A phenylalanine just ahead of a tail of three glycines is the landmark of this site on ThiS, a thiamine biosynthesis protein from Campylobacter. The binder is an antibody Fv.

Target sequence: MKIKINGEFAEVSEGLSVFEYLEQNGFCLDRVAVEKDGEILSKTLWKATNLSDGKSYEIVEFVGGG

Starting heavy and light chains: VH: QVQLVQSGAEVKKPGASVKVSCKASGYISKIQLSNWMRQAPGQGLEWMGWISIYDGDTKYADKFQGRVTFTLDTSISTAYMELSRLRSDDTAVYYCARDVAVGRETEDYWGQGTLVTVSS VL: DVVMTQSPLSLPVTLGQPASISCRSSQSLLASNGYNYLHWYLQKPGQSPQLLIYKASNRDSGVPDRFSGSGSGTDFTLKISRVEAEDVGVYYCMQALGSYSTFGQGTKLEIK

A model of the two together, with the target as the first chain:
Amino acid sequence: MKIKINGEFAEVSEGLSVFEYLEQNGFCLDRVAVEKDGEILSKTLWKATNLSDGKSYEIVEFVGGG
Amino acid sequence: QVQLVQSGAEVKKPGASVKVSCKASGYISKIQLSNWMRQAPGQGLEWMGWISIYDGDTKYADKFQGRVTFTLDTSISTAYMELSRLRSDDTAVYYCARDVAVGRETEDYWGQGTLVTVSS
Amino acid sequence: DVVMTQSPLSLPVTLGQPASISCRSSQSLLASNGYNYLHWYLQKPGQSPQLLIYKASNRDSGVPDRFSGSGSGTDFTLKISRVEAEDVGVYYCMQALGSYSTFGQGTKLEIK
């Protein structure tokens, strides 16, 4: 299925969690934050939240001083 | 536009502790990472670690593990760095810096620095 | 322990001439997502550091286009195409691949 991530469509497997997506794409889990449809998605919910068709996700990476 | 204002210079004796504050004003996202660095006189930058406003997690550079603690007071938008068991080679300017989310990107802001002098 | 090594440590440059600063990492900074987690900062005299380049080659907002970053893996370069007086200061590279960061030693750029 195609999911909107950072304004672009990505092809993902059905049932893929936010946590699994971040791991598969090489993100440092300590340096990222996630919003789902413009709202903060708590890190404790990443494993329980599957990427959903028709939803929009923003992955924000911390860059400066660290 | 965010501004970071740090607490004033401090003079400490060896063995004491120091607590430096870093207050953010302006737009405050809940998605922020607060980094701490130091710079000894005439020396380069040294990363000490970070505290996440997003999830409260901390990381400390190995050199400072066990001596440094980062805390937050989100009610006044302030991060703190406390360094214990001070010694003369802890004399440095201490900086806070924040990555603050703005849409899909972050903006990088630095405080003015806090001189901590550890005199024998 | 990721060690960052800059060269040169002192860089006198004639006004209007190019400058180049090298940064080498003891480990690759290239993540599986294709990004290099290497950043460049400038500390002007009497000021706090400021971000110039992030993820090896992206200029931060407001940074003049005479600054450019390049490299991948373990070898990175910051270039200034035409040095201006306001470029004086100490340049640092910093790695941020994992949860921990490391600065290079700094390169002091001076007008000769």
């Amino acid at each position: 299925m195609k999911i909107k991530i950072n304004g672009e469509f990505a092809e993902v497997s059905e049932g893929l969690s936010v946590f699994e997506y971040l791991e598969q794409n090489g993100f440092c889990l300590d340096r990222v934050a996630v919003e789902k449809d413009g709202e903060i998605l708590s890190k404790t919910l990443w494993k329980a939240t599957n990427l959903s068709d028709g939803k929009s996700y923003e992955i924000v990476e911390f860059v400066g001083g660290g | 536009q965010v501004q970071l204002v740090q607490s004033g210079a401090e003079v400490k004796k060896p063995g004491a502790s120091v607590k430096v504050s870093c207050k953010a004003s302006g737009y405050i996202s809940k998605i922020q990472l607060s980094n701490w660095m130091r710079q000894a006189p005439g020396q380069g930058l040294e990363w000490m670690g970070w505290i996440s406003i997003y999830d409260g997690d901390t990381k400390y550079a190995d050199k400072f593990q066990g001596r440094v603690t980062f805390t937050l007071d989100t009610s006044i938008s302030t991060a703190y760095m406390e360094l214990s068991r001070l010694r003369s080679d802890d004399t440095a300017v201490y900086y806070c810096a924040r990555d603050v989310a703005v849409g899909r990107e972050t903006e990088d802001y630095w405080g003015q620095g806090t001189l901590v002098t550890v005199s024998s | 322990d990721v060690v960052m090594t800059q060269s040169p440590l002192s860089l006198p440059v004639t006004l209007g001439q190019p400058a180049s600063i090298s940064c080498r990492s003891s480990q690759s900074l290239l993540a599986s997502n294709g990004y290099n987690y290497l950043h460049w900062y400038l500390q002007k005299p009497g000021q706090s550091p400021q971000l110039l380049i992030y993820k090896a080659s992206n200029r931060d907002s407001g940074v003049p286009d005479r600054f450019s970053g390049s490299g991948s893996g373990t070898d990175f370069t910051l270039k200034i195409s035409r040095v201006e007086a306001e470029d004086v200061g100490v340049y640092y590279c910093m790695q941020a691949l994992g949860s921990y960061s490391t600065f290079g030693q700094g390169t002091k750029l001076e007008i000769k």

Every structure and binding outcome here is a computed prediction, with no assay behind it. Numbering runs sequentially along each chain. Antibody residues are marked heavy or light, and unmarked residues belong to the target. The baseline is the best design so far.

## Trial 1: Heavy 99 and 101

What should we expect from D to E at heavy position 99 and A to Y at heavy position 101? Predicted binding is comparable to the baseline, so neither swap is kept.

Like aspartate, glutamate hydrogen-bonds to the backbone of V63 and G64. Tyrosine rests against E35 and V60, where alanine only grazed V60, but light Y41 loses its bond to G65.

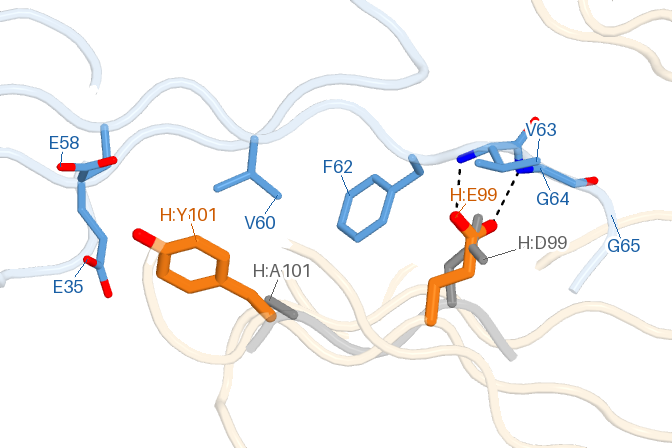
Heavy D to E at 99 and A to Y at 101 near V60, F62 and V63, with old side chains gray, new ones orange and target residues blue. Here and below, any dashes link polar atoms that lie close in one sampled model; the text counts only contacts that most of the models share.

## Trial 2: Heavy 55 and 99

Is D to N at heavy position 55, with D to E at heavy position 99, favourable? It looks neutral in the prediction, and the baseline stands.

Asparagine gives up the salt bridge to K43, but heavy D57 takes it over, which may cushion the loss. Glutamate again holds the tail's backbone.

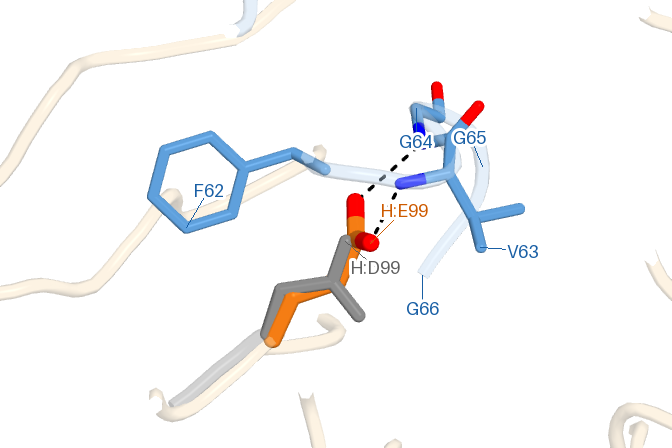
Heavy D to E at 99 beside target residues F62 through G66.

## Trial 3: Heavy 99 and light 33

Do D to I at heavy position 99 and N to R at light position 33 make a stronger or weaker binder? Weaker, by prediction, so both are dropped.

Isoleucine's side chain cannot replace aspartate's hydrogen bonds to the tail, a plausible cost. Light N33 only brushes N25, G26 and F27, and with no reliable structure for the variant, arginine's role is unknown.

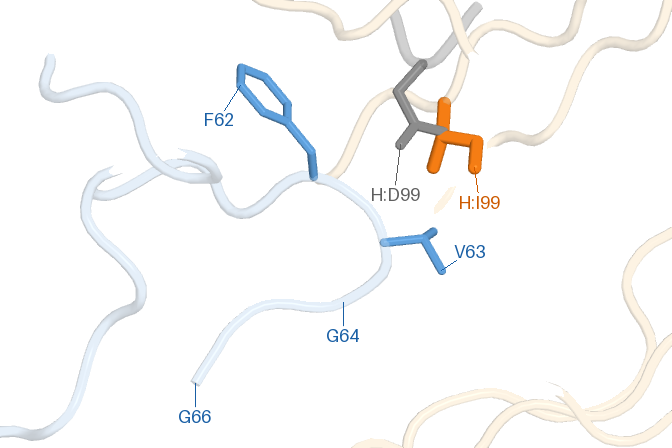
Heavy D to I at 99 with target F62, V63 and G64.

## Trial 4: Light 37 and 96

Is there any benefit from Y to W at light position 37 and A to G at light position 96? None; the pair is a predicted liability and is discarded.

Tryptophan lacks the hydroxyl that tyrosine can offer E61, and glycine may loosen the loop near R31. Both are guesses, because the variant cannot be placed with confidence.

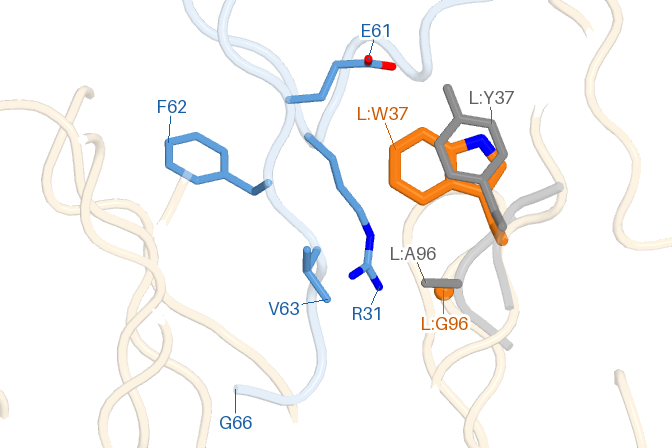
Light Y to W at 37 and A to G at 96 with target R31 and E61.

## Trial 5: Heavy 52, 55, 99 and 108

If only improvements earn a place, does a heavy chain with S to M at position 52, D to N at 55, D to E at 99 and D to P at 108 qualify? It does; predicted binding rises, and all four swaps enter the baseline.

Methionine reaches F62, where serine had no steady contact, and its flexible, nonpolar side chain should suit that ring. Glutamate bonds to the backbone from V63 through G66, while proline lies against G66 in place of aspartate's bond to G65. K43 again passes from heavy 55 to heavy D57. Since the swaps at heavy 55 and 99 are neutral as a pair, methionine, proline or both probably tip the balance.

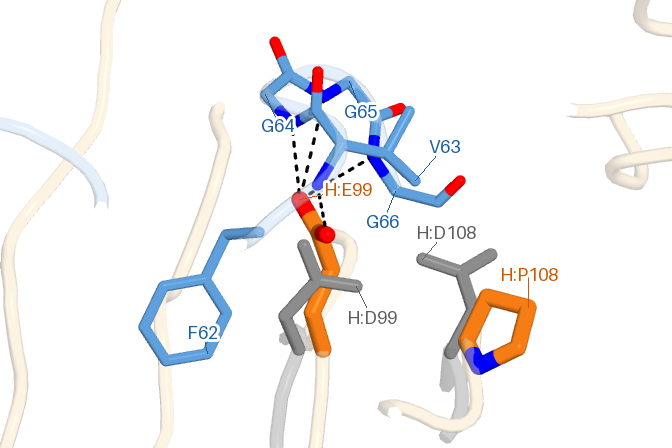
Heavy D to E at 99 and D to P at 108 along target residues F62 through G66.

## Trial 6: Heavy 52, 99, 104 and 108

How does the binder fare with heavy swaps M to S at position 52, E to D at 99, R to G at 104 and P to N at 108? It is expected to underperform the baseline, which stays.

Serine loses F62, aspartate bonds to less of the tail, glycine abandons N6, and asparagine only skims G66. Any of these losses could contribute.

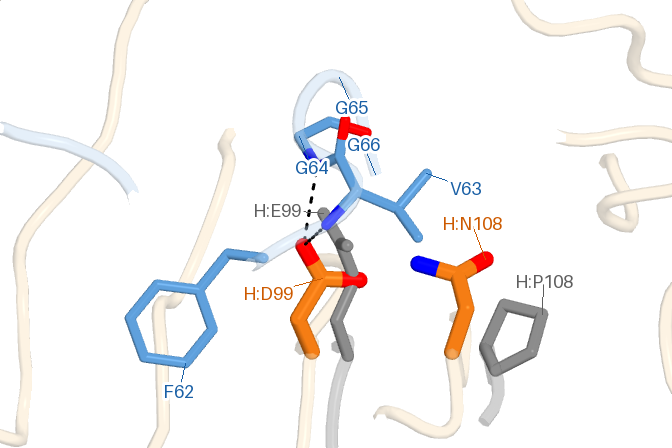
Heavy E to D at 99 and P to N at 108 beside target residues F62 through G66.

## Trial 7: Heavy 57 and light 37

What follows from D to R at heavy position 57 and Y to F at light position 37? Binding is predicted to suffer, so neither is kept.

Arginine gains a salt bridge to D30 but puts positive charge near K43, aspartate's former partner. Phenylalanine still touches E61 but cannot hydrogen-bond to it. The new bridge apparently fails to cover the costs.

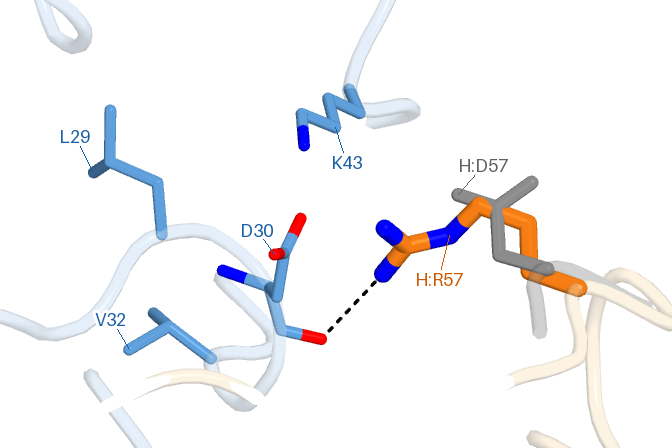
Heavy D to R at 57 with target D30 and K43.

## Trial 8: Heavy 30, 52, 104 and 108

Are heavy swaps K to P at position 30, M to N at 52, R to G at 104 and P to L at 108 favourable? They are predicted to be strongly unfavourable and are set aside.

The original residues touch I40, F62, N6 and G66 respectively, so much of the interface changes at once. No dependable structure shows which change matters most.

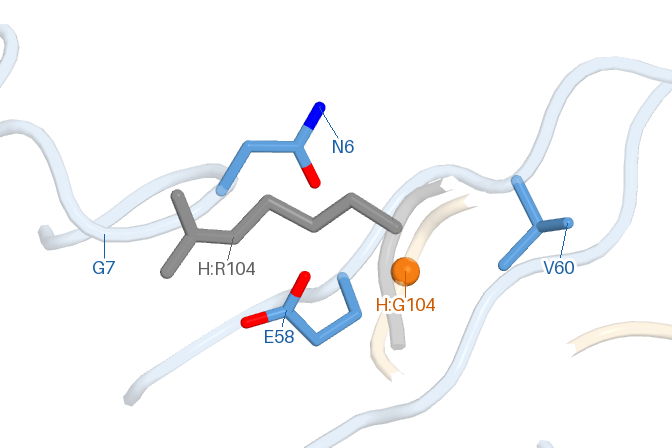
Heavy R to G at 104 with target N6, G7 and E58.

## Trial 9: Heavy 33, 99, 104 and 106

Is binding stronger or weaker with heavy swaps L to M at position 33, E to V at 99, R to Q at 104 and T to F at 106? Far weaker, as modelled, and the baseline holds.

Valine's side chain cannot hydrogen-bond to the tail. The other swaps replace residues touching R31, F62 and N6, and the new arrangement is too uncertain to apportion blame.

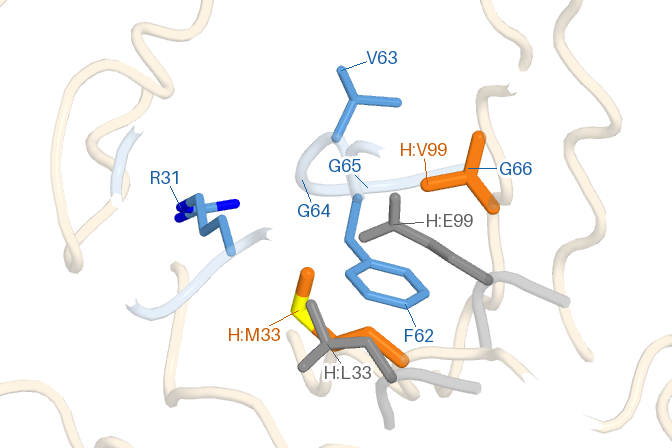
Heavy E to V at 99 and L to M at 33 with target R31, F62 and V63.

## Trial 10: Light 96 and 98

Does any benefit come from A to L at light position 96 and G to A at light position 98? No, predicted binding drops, and both are left behind.

Both original residues hydrogen-bond to R31 through their backbones. Leucine adds packing against R31, V63 and G64, but those bonds vanish, suggesting that extra bulk shifts the loop.

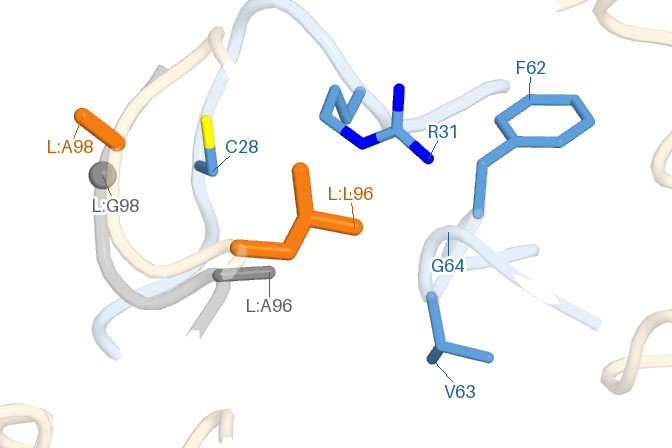
Light A to L at 96 and G to A at 98 near target C28, R31 and V63.

## Trial 11: Heavy 56 and 101

Do G to S at heavy position 56 and A to Y at heavy position 101 qualify as an improvement? They do; computed binding goes up, and both join the baseline.

The contacts hardly explain it. Heavy 56 has no steady partner either way, and heavy 101 meets V60 before and after. Tyrosine may cover that nonpolar side chain better, though trial 1 suggests any benefit depends on context.

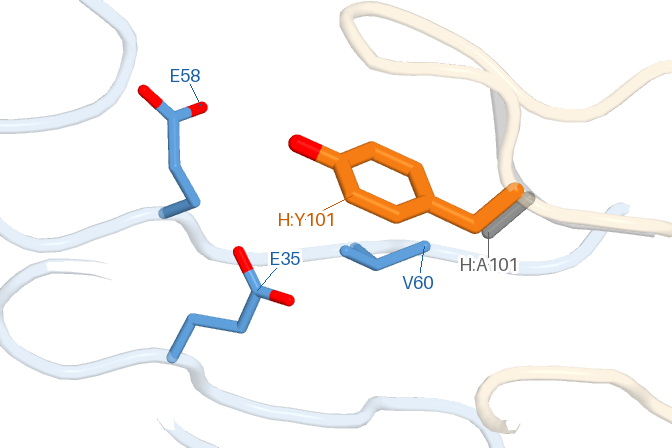
Heavy A to Y at 101 with target E35, E58 and V60.

## Trial 12: Heavy 56 and 99

How do S to G at heavy position 56 and E to D at heavy position 99 affect the binder? It is predicted to fall far short of the baseline, which remains.

Aspartate still bonds to the tail but misses G65, and heavy N35 and heavy W47 lose their tail bonds as others form. Glutamate's extra reach may matter in this setting, although the swap at heavy 56 could act indirectly.

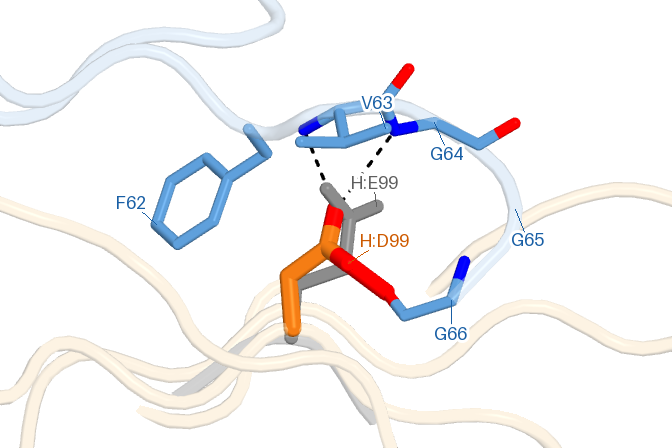
Heavy E to D at 99 alongside target residues F62 through G66.

## Trial 13: Heavy 32 and light 39

What is the outlook for Q to E at heavy position 32 and H to V at light position 39? Predicted binding improves, and both are carried forward.

Heavy 32 only grazes F62 in either form, while the smaller valine eases away from V63. Perhaps this lets the tail resettle: heavy E99 now packs against G64, and heavy E105 against G66. Heavy Y101 also gains a hydrogen bond to E58. Neither swap can be credited alone.

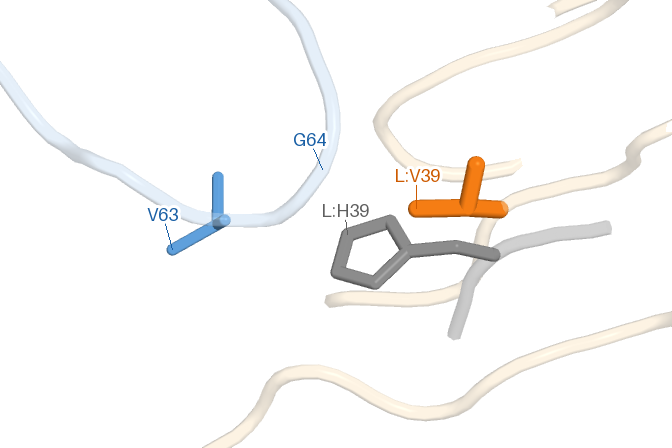
Light H to V at 39 beside target V63 and G64.

## Trial 14: Heavy 31, 32, 99 and 104

Are heavy swaps I to F at position 31, E to V at 32, E to I at 99 and R to S at 104 favourable? The prediction is strongly unfavourable, so none is kept.

No trustworthy structure emerges. Phenylalanine may crowd the space among E35, I40, V60 and F62, while isoleucine forfeits glutamate's tail bonds and serine cannot keep arginine's salt bridge to E58.

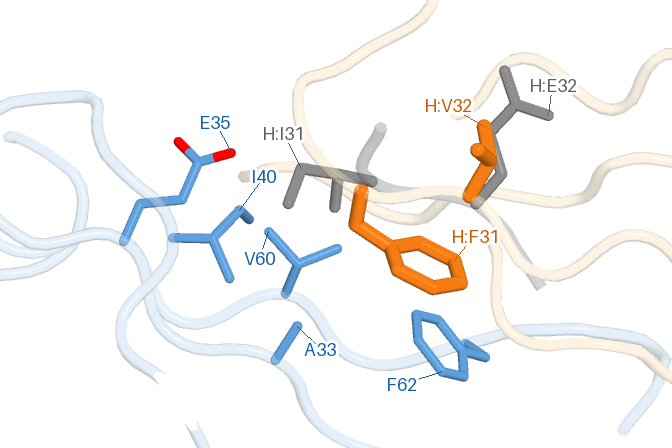
Heavy I to F at 31 and E to V at 32 with target E35, I40, V60 and F62.

## Trial 15: Heavy 101 and 104

Do Y to A at heavy position 101 and R to G at heavy position 104 strengthen or weaken binding? They are predicted to weaken it, leaving the baseline unchanged.

Alanine still touches V60, but E58 loses both tyrosine's hydrogen bond and arginine's salt bridge. Leaving that acid without its partners is a likely cost.

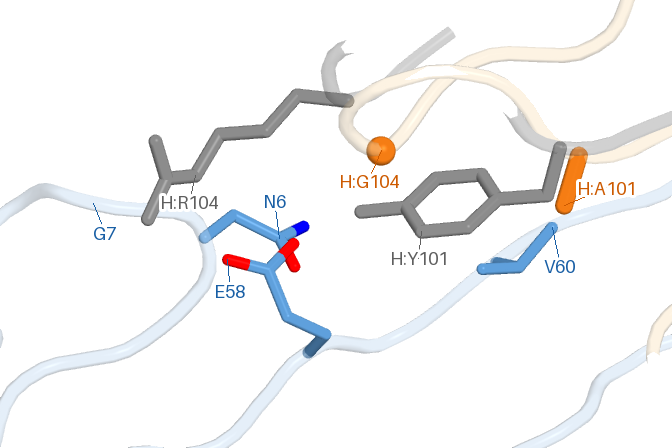
Heavy Y to A at 101 and R to G at 104 near target N6, E58 and V60.

## What the target wants

The best design overall comes from trial 13 and includes the swaps from trials 5 and 11. It is predicted to bind far better than the start, with moderate confidence in the modelled interface.

Final heavy and light chains: VH: QVQLVQSGAEVKKPGASVKVSCKASGYISKIELSNWMRQAPGQGLEWMGWIMIYNSDTKYADKFQGRVTFTLDTSISTAYMELSRLRSDDTAVYYCAREVYVGRETEPYWGQGTLVTVSS VL: DVVMTQSPLSLPVTLGQPASISCRSSQSLLASNGYNYLVWYLQKPGQSPQLLIYKASNRDSGVPDRFSGSGSGTDFTLKISRVEAEDVGVYYCMQALGSYSTFGQGTKLEIK

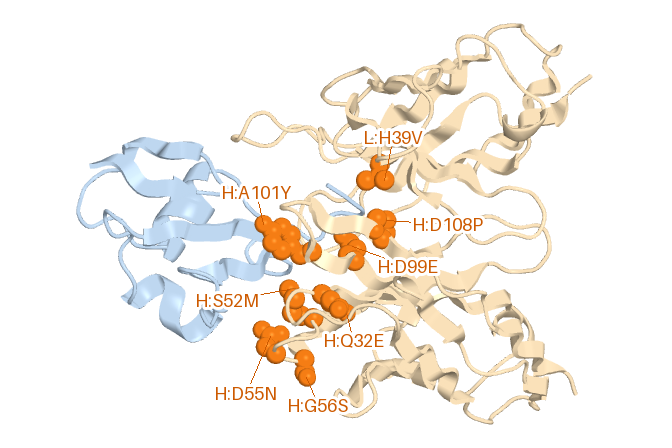
The final complex, with the target pale blue, the binder pale orange and side chains that differ from the start as orange spheres.

The predictions favour a hydrogen-bond acceptor at heavy 99 for the tail's exposed backbone, preferably glutamate in the later designs. Around F62 they favour nonpolar side chains such as heavy I31, heavy L33 and heavy M52. Heavy P108 and the small light V39 also belong to favoured combinations, though no swap is tested alone.

The target's charged residues appear to want polar partners: heavy Y101 and heavy R104 for E58, light Y37 and light K55 for E61, and heavy K59 and light S99 for D30. Light A96 and light G98 offer their backbones to R31.

The same predictions argue against a hydrophobic residue at heavy 99, removing heavy R104, replacing light Y37, adding bulk at light 96 and 98, or placing positive charge beside K43.